# A nanobody against a Ruegeria ACT domain-containing protein

The starting design is a 119-residue nanobody that lies across a largely helical surface of an ACT domain-containing protein from Ruegeria.

Target: MNDPVFETKAMIAGMRPAIQPGEFAFVIWPKDKVWPKGTRASIVEAEGLSLVVPIDAAPSDALAMRCITLQVHSSLEGVGLMAAVSDTLAKSGIPANVIAGYHHDHVFVPTHQAQSALDLLMTLQQSAME

Starting nanobody: QVQLQESGGGLVQAGGSLRLSCAASGFTSSIKIMGWYRQAPGKEREFVAAIKRSGSTDYADSVKGRFTISRDNAKNTVYLQMNSLKPEDTAVYYCAAFSITEDSVDLYWGQGTQVTVSS

The two are predicted to dock like this:
């Protein structure tokens, strides 16, 4: 039960990565301005408020990203899933920006690399089923 | 800890065939899946085919029926038989190995082998 790689393998095997519709961007947002409809996430930082918003609410030079949701249940006390996912993407030159939701983890990757990322994560999932 | 070496690329006319090989060495007992990805100029690397240790295979839709992946477990080598080649198959083909151990989950890449399909 307490073998971290065994629990990580099980989570990878069940993660079922799914690309979500739409494009998003990470932006700085004025704290007193109404949030765009469709905002996916927020975090307060010393420099201000950071949001993940639909691309049409972002500056024109923002990096467009796609969201890949890992459909396995998110665990704030779990180990290894996001390390394996991030390492797989990094070894392929794909930047990954991870947001842990209450139910699921969400991986944001540049739009032009999203299909490559999805393909890699699907193969990673299959390797864990062996 | 795992090294992958591709071979078998080259120049071939459309409609022709090539057979790629990828030999794995090092700590190969941990490898769960081996497969092939390809990258054409100006495009992102894309999945082509994979084979599990069990022998199960998976293919990209664009190559189904034309490409066959196989494995020689004794030699730790996978093969990609590519038939009915099209100019659109022109790319660098990379071997990949997905590995799981007690201590790590890892992805390894080969250096790639060029396949050029002329019309």
């Amino acid at each position: 039960m307490n073998d971290p790689v065994f629990e990580t393998k099980a989570m990878i095997a069940g993660m079922r990565p799914a690309i979500q519709p739409g494009e998003f961007a990470f932006v700085i947002w004025p704290k007193d301005k109404v949030w765009p409809k469709g905002t996916r996430a927020s975090i307060v930082e010393a420099e201000g408020l950071s949001l993940v918003v639909p691309i049409d609410a972002a500056p024109s030079d923002a990096l467009a990203m796609r969201c890949i949701t890992l459909q396995v249940h998110s665990s704030l006390e779990g180990v290894g899933l996001m390390a394996a996912v991030s390492d797989t993407l990094a070894k392929s030159g794909i930047p990954a920006n991870v947001i842990a939701g209450y139910h699921h983890d969400h991986v944001f990757v540049p739009t032009h690399q999203a299909q490559s990322a999805l393909d890699l994560l699907m193969t990673l999932q299959q390797s864990a089923m062996e | 800890q795992v090294q992958l070496q591709e071979s078998g690329g080259g120049l071939v006319q459309a409609g022709g065939s090539l057979r790629l090989s990828c030999a794995a060495s090092g700590f190969t007992s941990s490898i769960k899946i081996m497969g092939w990805y390809r990258q054409a100029p100006g495009k992102e690397r894309e999945f082509v085919a994979a084979i599990k240790r069990s022998g199960s295979t998976d293919y990209a839709d664009s190559v189904k029926g034309r490409f066959t992946i196989s494995r020689d477990n004794a030699k730790n080598t996978v093969y990609l038989q590519m038939n009915s080649l099209k100019p659109e198959d022109t790319a660098v083909y990379y071997c990949a190995a997905f590995s799981i151990t007690e201590d790590s989950v890892d992805l390894y890449w080969g250096q790639g082998t060029q396949v050029t399909v002329s019309s």

Residues are numbered sequentially along each chain, not by an antibody scheme. All structures and outcomes here are computed predictions of the interface, not measurements.

The nanobody's CDR1 and CDR2 loops meet the target between Thr123 and Glu130. CDR3 shares that stretch and reaches target Lys9, Ile12, Ala84, Thr88 and Lys91. The framework also takes part, with Tyr37 hydrogen-bonding to target Thr123 and Trp109 to target Lys91 and Ser92. Each variant is compared with the reference, the best design so far.

## 1. V105I

Val105 in CDR3 rests against target Ile12 and Ala84. In predicted standing, V105I outperforms the starting design and becomes the reference. Isoleucine keeps both contacts and adds target Thr8, so its extra methyl group may improve packing in this setting.

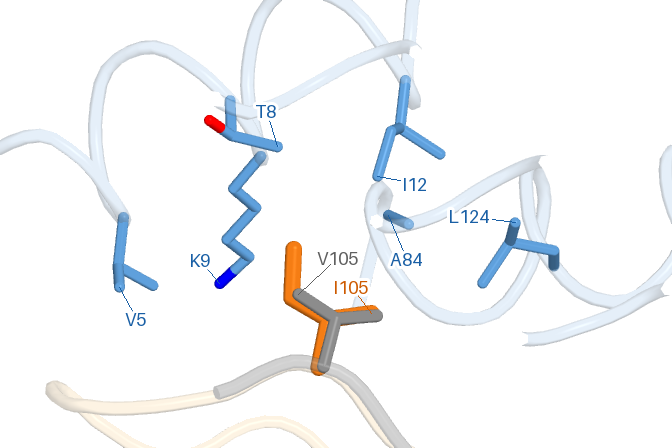
V105I with target Val5, Thr8, Lys9, Ile12, Ala84 and Leu124, showing the old side chain in gray, the new in orange and target residues in blue. Each close-up shows one of several predicted models, with close polar atoms joined by dashes; a bond that most other predictions lack is treated as absent in the text.

## 2. T101V

Thr101 in CDR3 only grazes target Val5. Against the target, the T101V form is predicted to perform worse than the reference, so threonine stays. Valine makes no steady contact, and binder Ile105 loses target Thr8, although binder Glu44 gains a hydrogen bond to target Ser116. The threonine hydroxyl may help shape the loop.

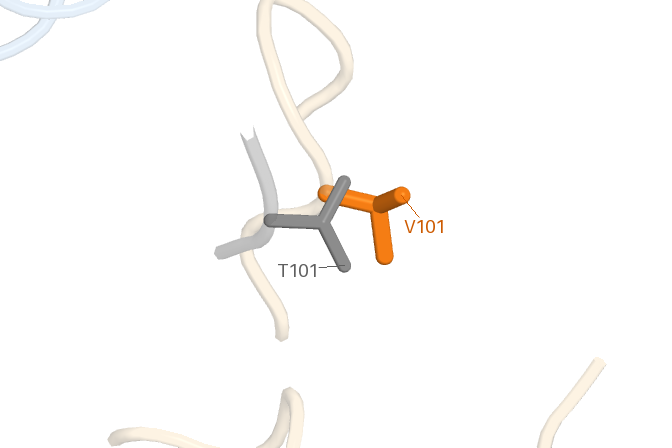
T101V, with no target residue close enough to draw.

## 3. K32R

Lys32 in CDR1 touches target Ser127 and Glu130, near the like charge of target Lys9. What K32R does to predicted binding is essentially nothing, and lysine is retained. Arginine and binder Ser54 each gain a hydrogen bond to target Glu130, but the positive charge beside target Lys9 remains, perhaps limiting any benefit.

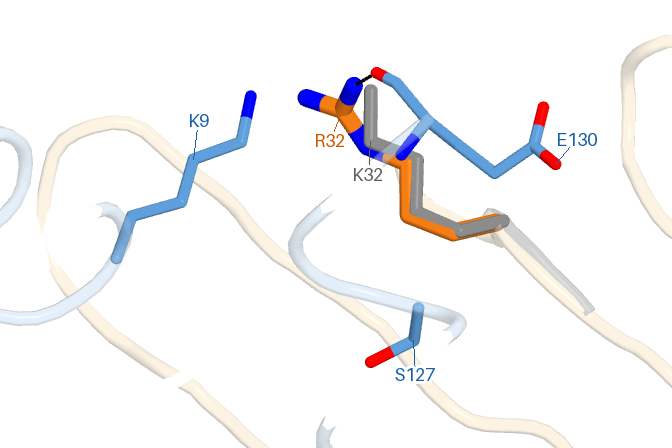
K32R with target Lys9, Ser127 and Glu130.

## 4. L107D

Leu107 in CDR3 lightly brushes target Thr88, Lys91, Ser92 and Leu120. Judged against the reference, L107D confers greatly diminished predicted binding and is dropped. The variant cannot be placed reliably on the target. A carboxylate here is probably costly to shield from water, and may be repelled by target Asp87.

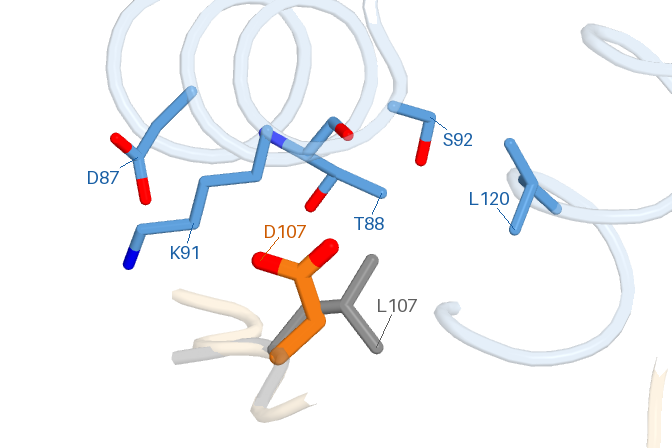
L107D laid onto the reference pose, with target Asp87, Thr88, Lys91, Ser92 and Leu120.

## 5. I100L

Ile100 in CDR3 lies against target Lys9 and Ala128. As modelled, I100L underperforms the reference and is set aside. Leucine keeps target Lys9 but loses Ala128, while binder Ile105 loses target Thr8. Moving the branch point appears to give up packing without supplying anything in return.

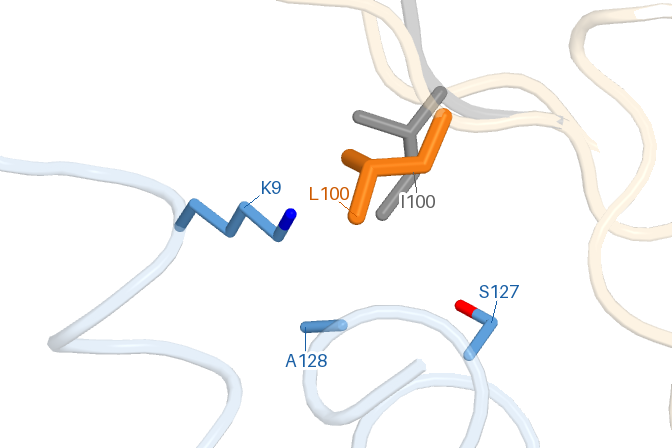
I100L with target Lys9, Ser127 and Ala128.

## 6. F98T

Phe98 in CDR3 covers target Thr123, Leu124 and Ser127. The F98T form is predicted to perform far worse than the reference and is discarded. No dependable arrangement of the complex emerges. Threonine is probably too small to cover the helix face that the ring spans.

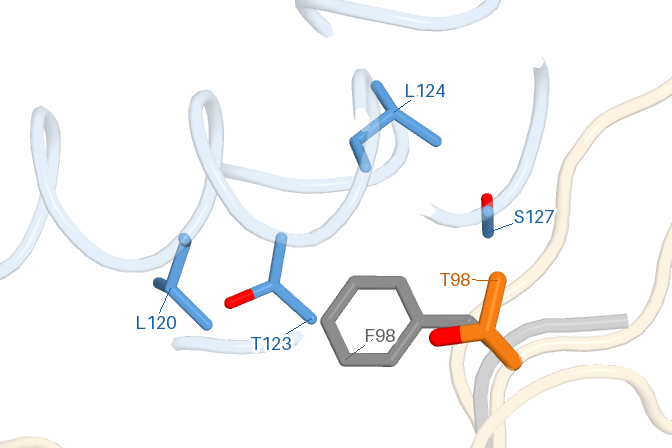
F98T laid onto the reference pose, with target Leu120, Thr123, Leu124 and Ser127.

## 7. I33L

Ile33 in CDR1 sits on target Thr123, Gln126 and Ser127. What I33L does to predicted binding is improve it, and the swap joins V105I in the reference. Leucine touches the same three residues, while new hydrogen bonds link binder Tyr37 and Phe47 to target Asp119, and binder Ser54 to target Glu130. Its shape may let the neighbouring surface settle more closely.

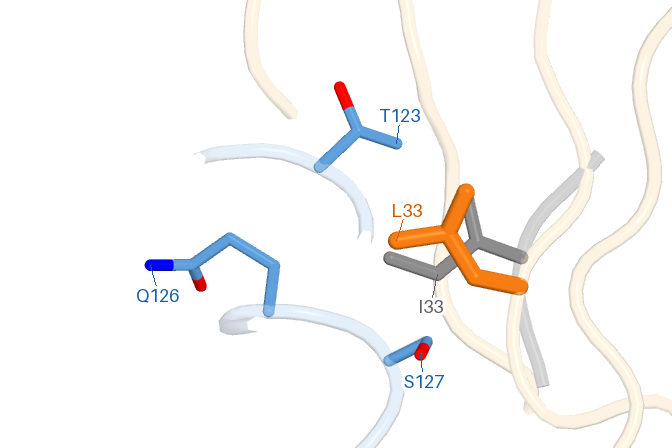
I33L with target Thr123, Gln126 and Ser127.

## 8. F98N

Binder Phe98 now touches target Thr88 as well as Thr123, Leu124 and Ser127. Judged against the reference, F98N confers much weaker predicted binding and is not kept. The nanobody's position becomes uncertain. A small polar amide seems a poor substitute for a broad nonpolar ring beside target Leu124.

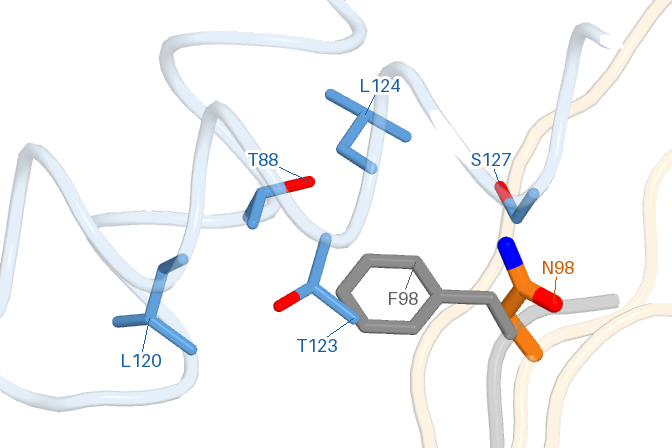
F98N laid onto the reference pose, with target Thr88, Leu120, Thr123, Leu124 and Ser127.

## 9. F98L

This swap puts leucine in place of the same ring, which bridges target Thr88, Thr123, Leu124 and Ser127. In computed standing, F98L falls far below the reference, so phenylalanine stays. Again no trustworthy placement results. Hydrophobicity alone appears insufficient, suggesting that the ring's size or flatness matters.

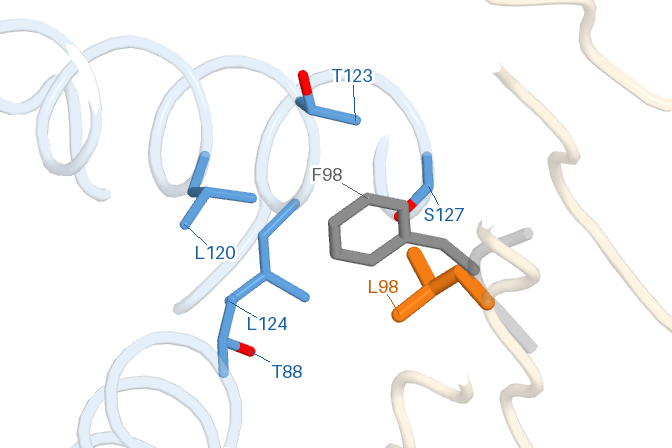
F98L with target Thr88, Leu120, Thr123, Leu124 and Ser127.

## 10. I105L

Binder Ile105 currently contacts target Val5, Thr8, Ile12 and Ala84. Against the target, the I105L form is expected to perform worse than the reference and is dropped. Leucine keeps all but target Val5. Elsewhere, binder Ser54 loses its bond to target Glu130, and binder Phe98 loses target Thr88. A side chain branched next to the backbone may suit this loop better.

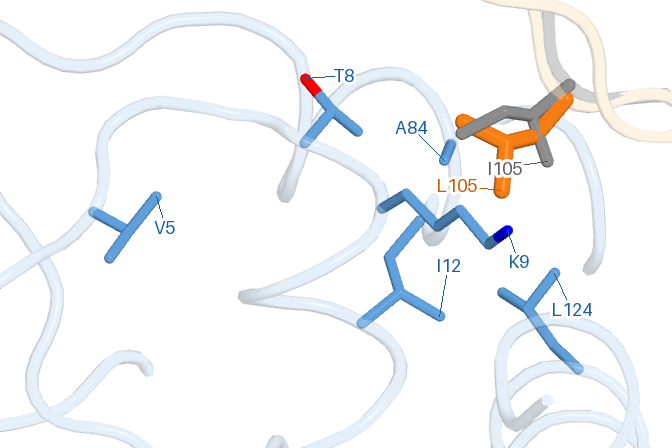
I105L with target Val5, Thr8, Lys9, Ile12, Ala84 and Leu124.

## 11. K52S

Lys52 in CDR2 lies along target Gln126 and hydrogen-bonds to it. What K52S does to modelled binding is reduce it sharply, so lysine stays. Serine bonds to target Glu130 instead, and binder Asp58 takes up target Gln126. Binder Glu44 trades target Ser116 for His112, and binder Phe98 loses target Thr88. The new bonds apparently cannot replace lysine's reach or charge.

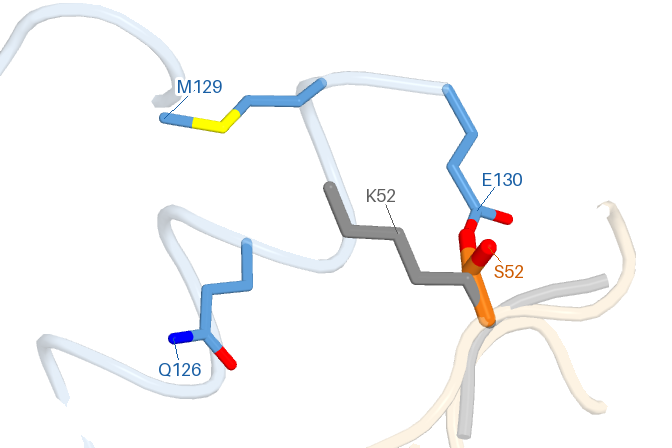
K52S with target Gln126, Met129 and Glu130.

## 12. S104F

Ser104 in CDR3 makes only glancing contact with target Val5. Judged against the reference, S104F confers diminished predicted binding and is set aside. The ring also merely skims target Val5, while binder Ser54 and Phe98 lose target Glu130 and Thr88, respectively. The bulk may disturb the loop without finding a surface to cover.

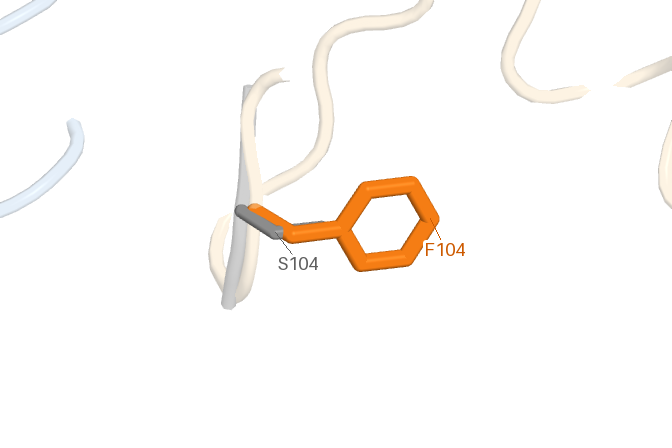
S104F, with no target residue near enough to show.

## 13. I105V

This swap restores the original valine where binder Ile105 meets target Val5, Thr8, Ile12 and Ala84. In predicted standing, I105V roughly matches the reference, which keeps isoleucine. Valine retains only target Ala84, and binder Ser54 loses its bond to target Glu130, so the contacts do not explain the tie. Isoleucine's earlier advantage may depend on the background, which now includes I33L.

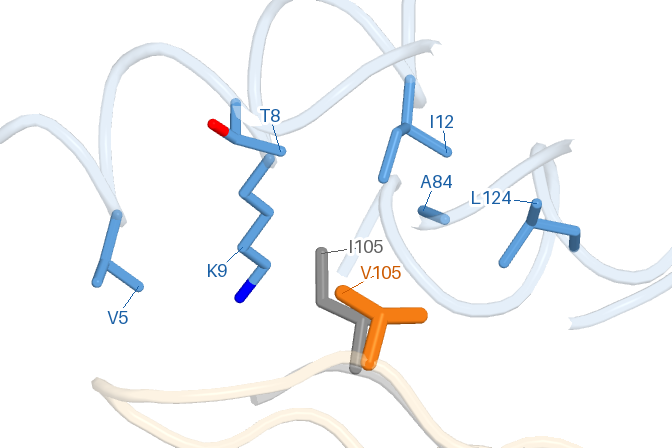
I105V with target Val5, Thr8, Lys9, Ile12, Ala84 and Leu124.

## 14. I100E

Binder Ile100 presents a nonpolar side chain to target Lys9 and Ala128. The I100E form is predicted to perform far better than the reference and replaces it. Glutamate gives up target Ala128 but stays against Lys9 and forms a salt bridge with it. The backbone of binder Thr101 also bonds to that lysine, which is no longer close to binder Lys32. Further away, binder Tyr37 gains a bond to the backbone of target Leu120, and binder Glu44 moves from target Ser116 to His112. Pairing the target's positive charge is the likeliest source of the gain.

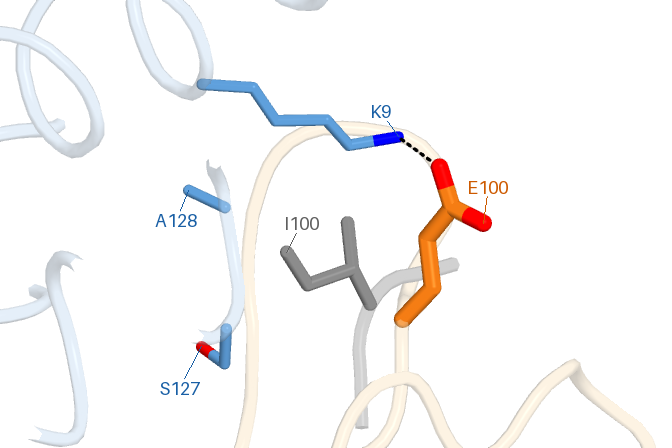
I100E with target Lys9, Ser127 and Ala128.

## 15. L33Y

Leu33 in CDR1 nestles against target Thr123, Gln126 and Ser127. What L33Y does to predicted binding is reduce it greatly, and leucine is retained. Tyrosine touches the same residues, but binder Tyr37 loses its packing with target Asp119 and its bonds to the backbone of target Asp119 and Leu120. The larger ring may prop the framework away from the helix.

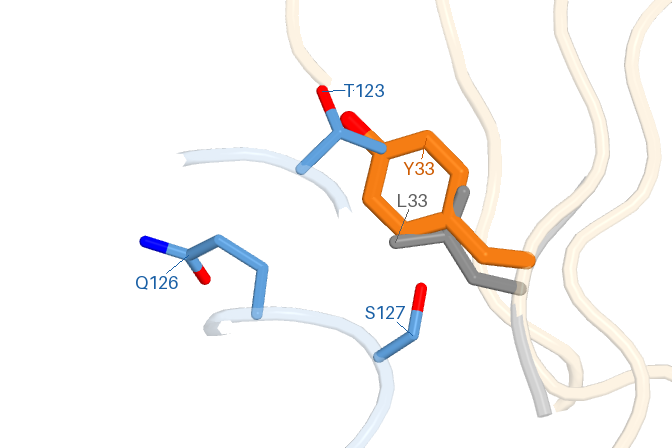
L33Y with target Thr123, Gln126 and Ser127.

## The resulting design

The best design carries I33L, I100E and V105I, and its predicted binding is far better than that of the start.

Final nanobody: QVQLQESGGGLVQAGGSLRLSCAASGFTSSIKLMGWYRQAPGKEREFVAAIKRSGSTDYADSVKGRFTISRDNAKNTVYLQMNSLKPEDTAVYYCAAFSETEDSIDLYWGQGTQVTVSS

Its interface is modelled with confidence. Binder Ile105 now lies against target Leu124, Ser127 and Ala128, which suggests that CDR3 has rearranged and that its earlier contacts are not a fixed pocket.

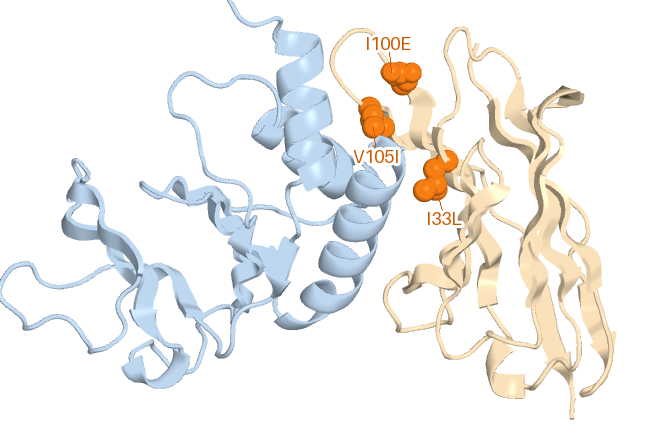
The final complex, with the target in pale blue, the binder in pale orange and the side chains changed by I33L, I100E and V105I as orange spheres.

## What this target wants from a binder

The predictions favor a binder that covers the target helix from Asp119 to Ser127 and answers the charge of target Lys9. On the nanobody, that means an aromatic Phe98 over target Thr123, Leu124 and Ser127, a medium-sized aliphatic Leu33 on the same helix, a long Lys52 reaching target Gln126, and an acidic Glu100 paired with target Lys9. Isoleucine or, with Leu33 present, valine suits binder position 105. Framework Tyr37 and Trp109 supply hydrogen bonds, though no swap tests them.

The predictions most strongly disfavor losing the ring at binder position 98, shortening 52 to serine, placing aspartate at 107 or enlarging 33 to tyrosine. Leucine at 100 or 105 also fares worse, as does added hydrophobicity at 101 or 104, where the side chains scarcely reach the target.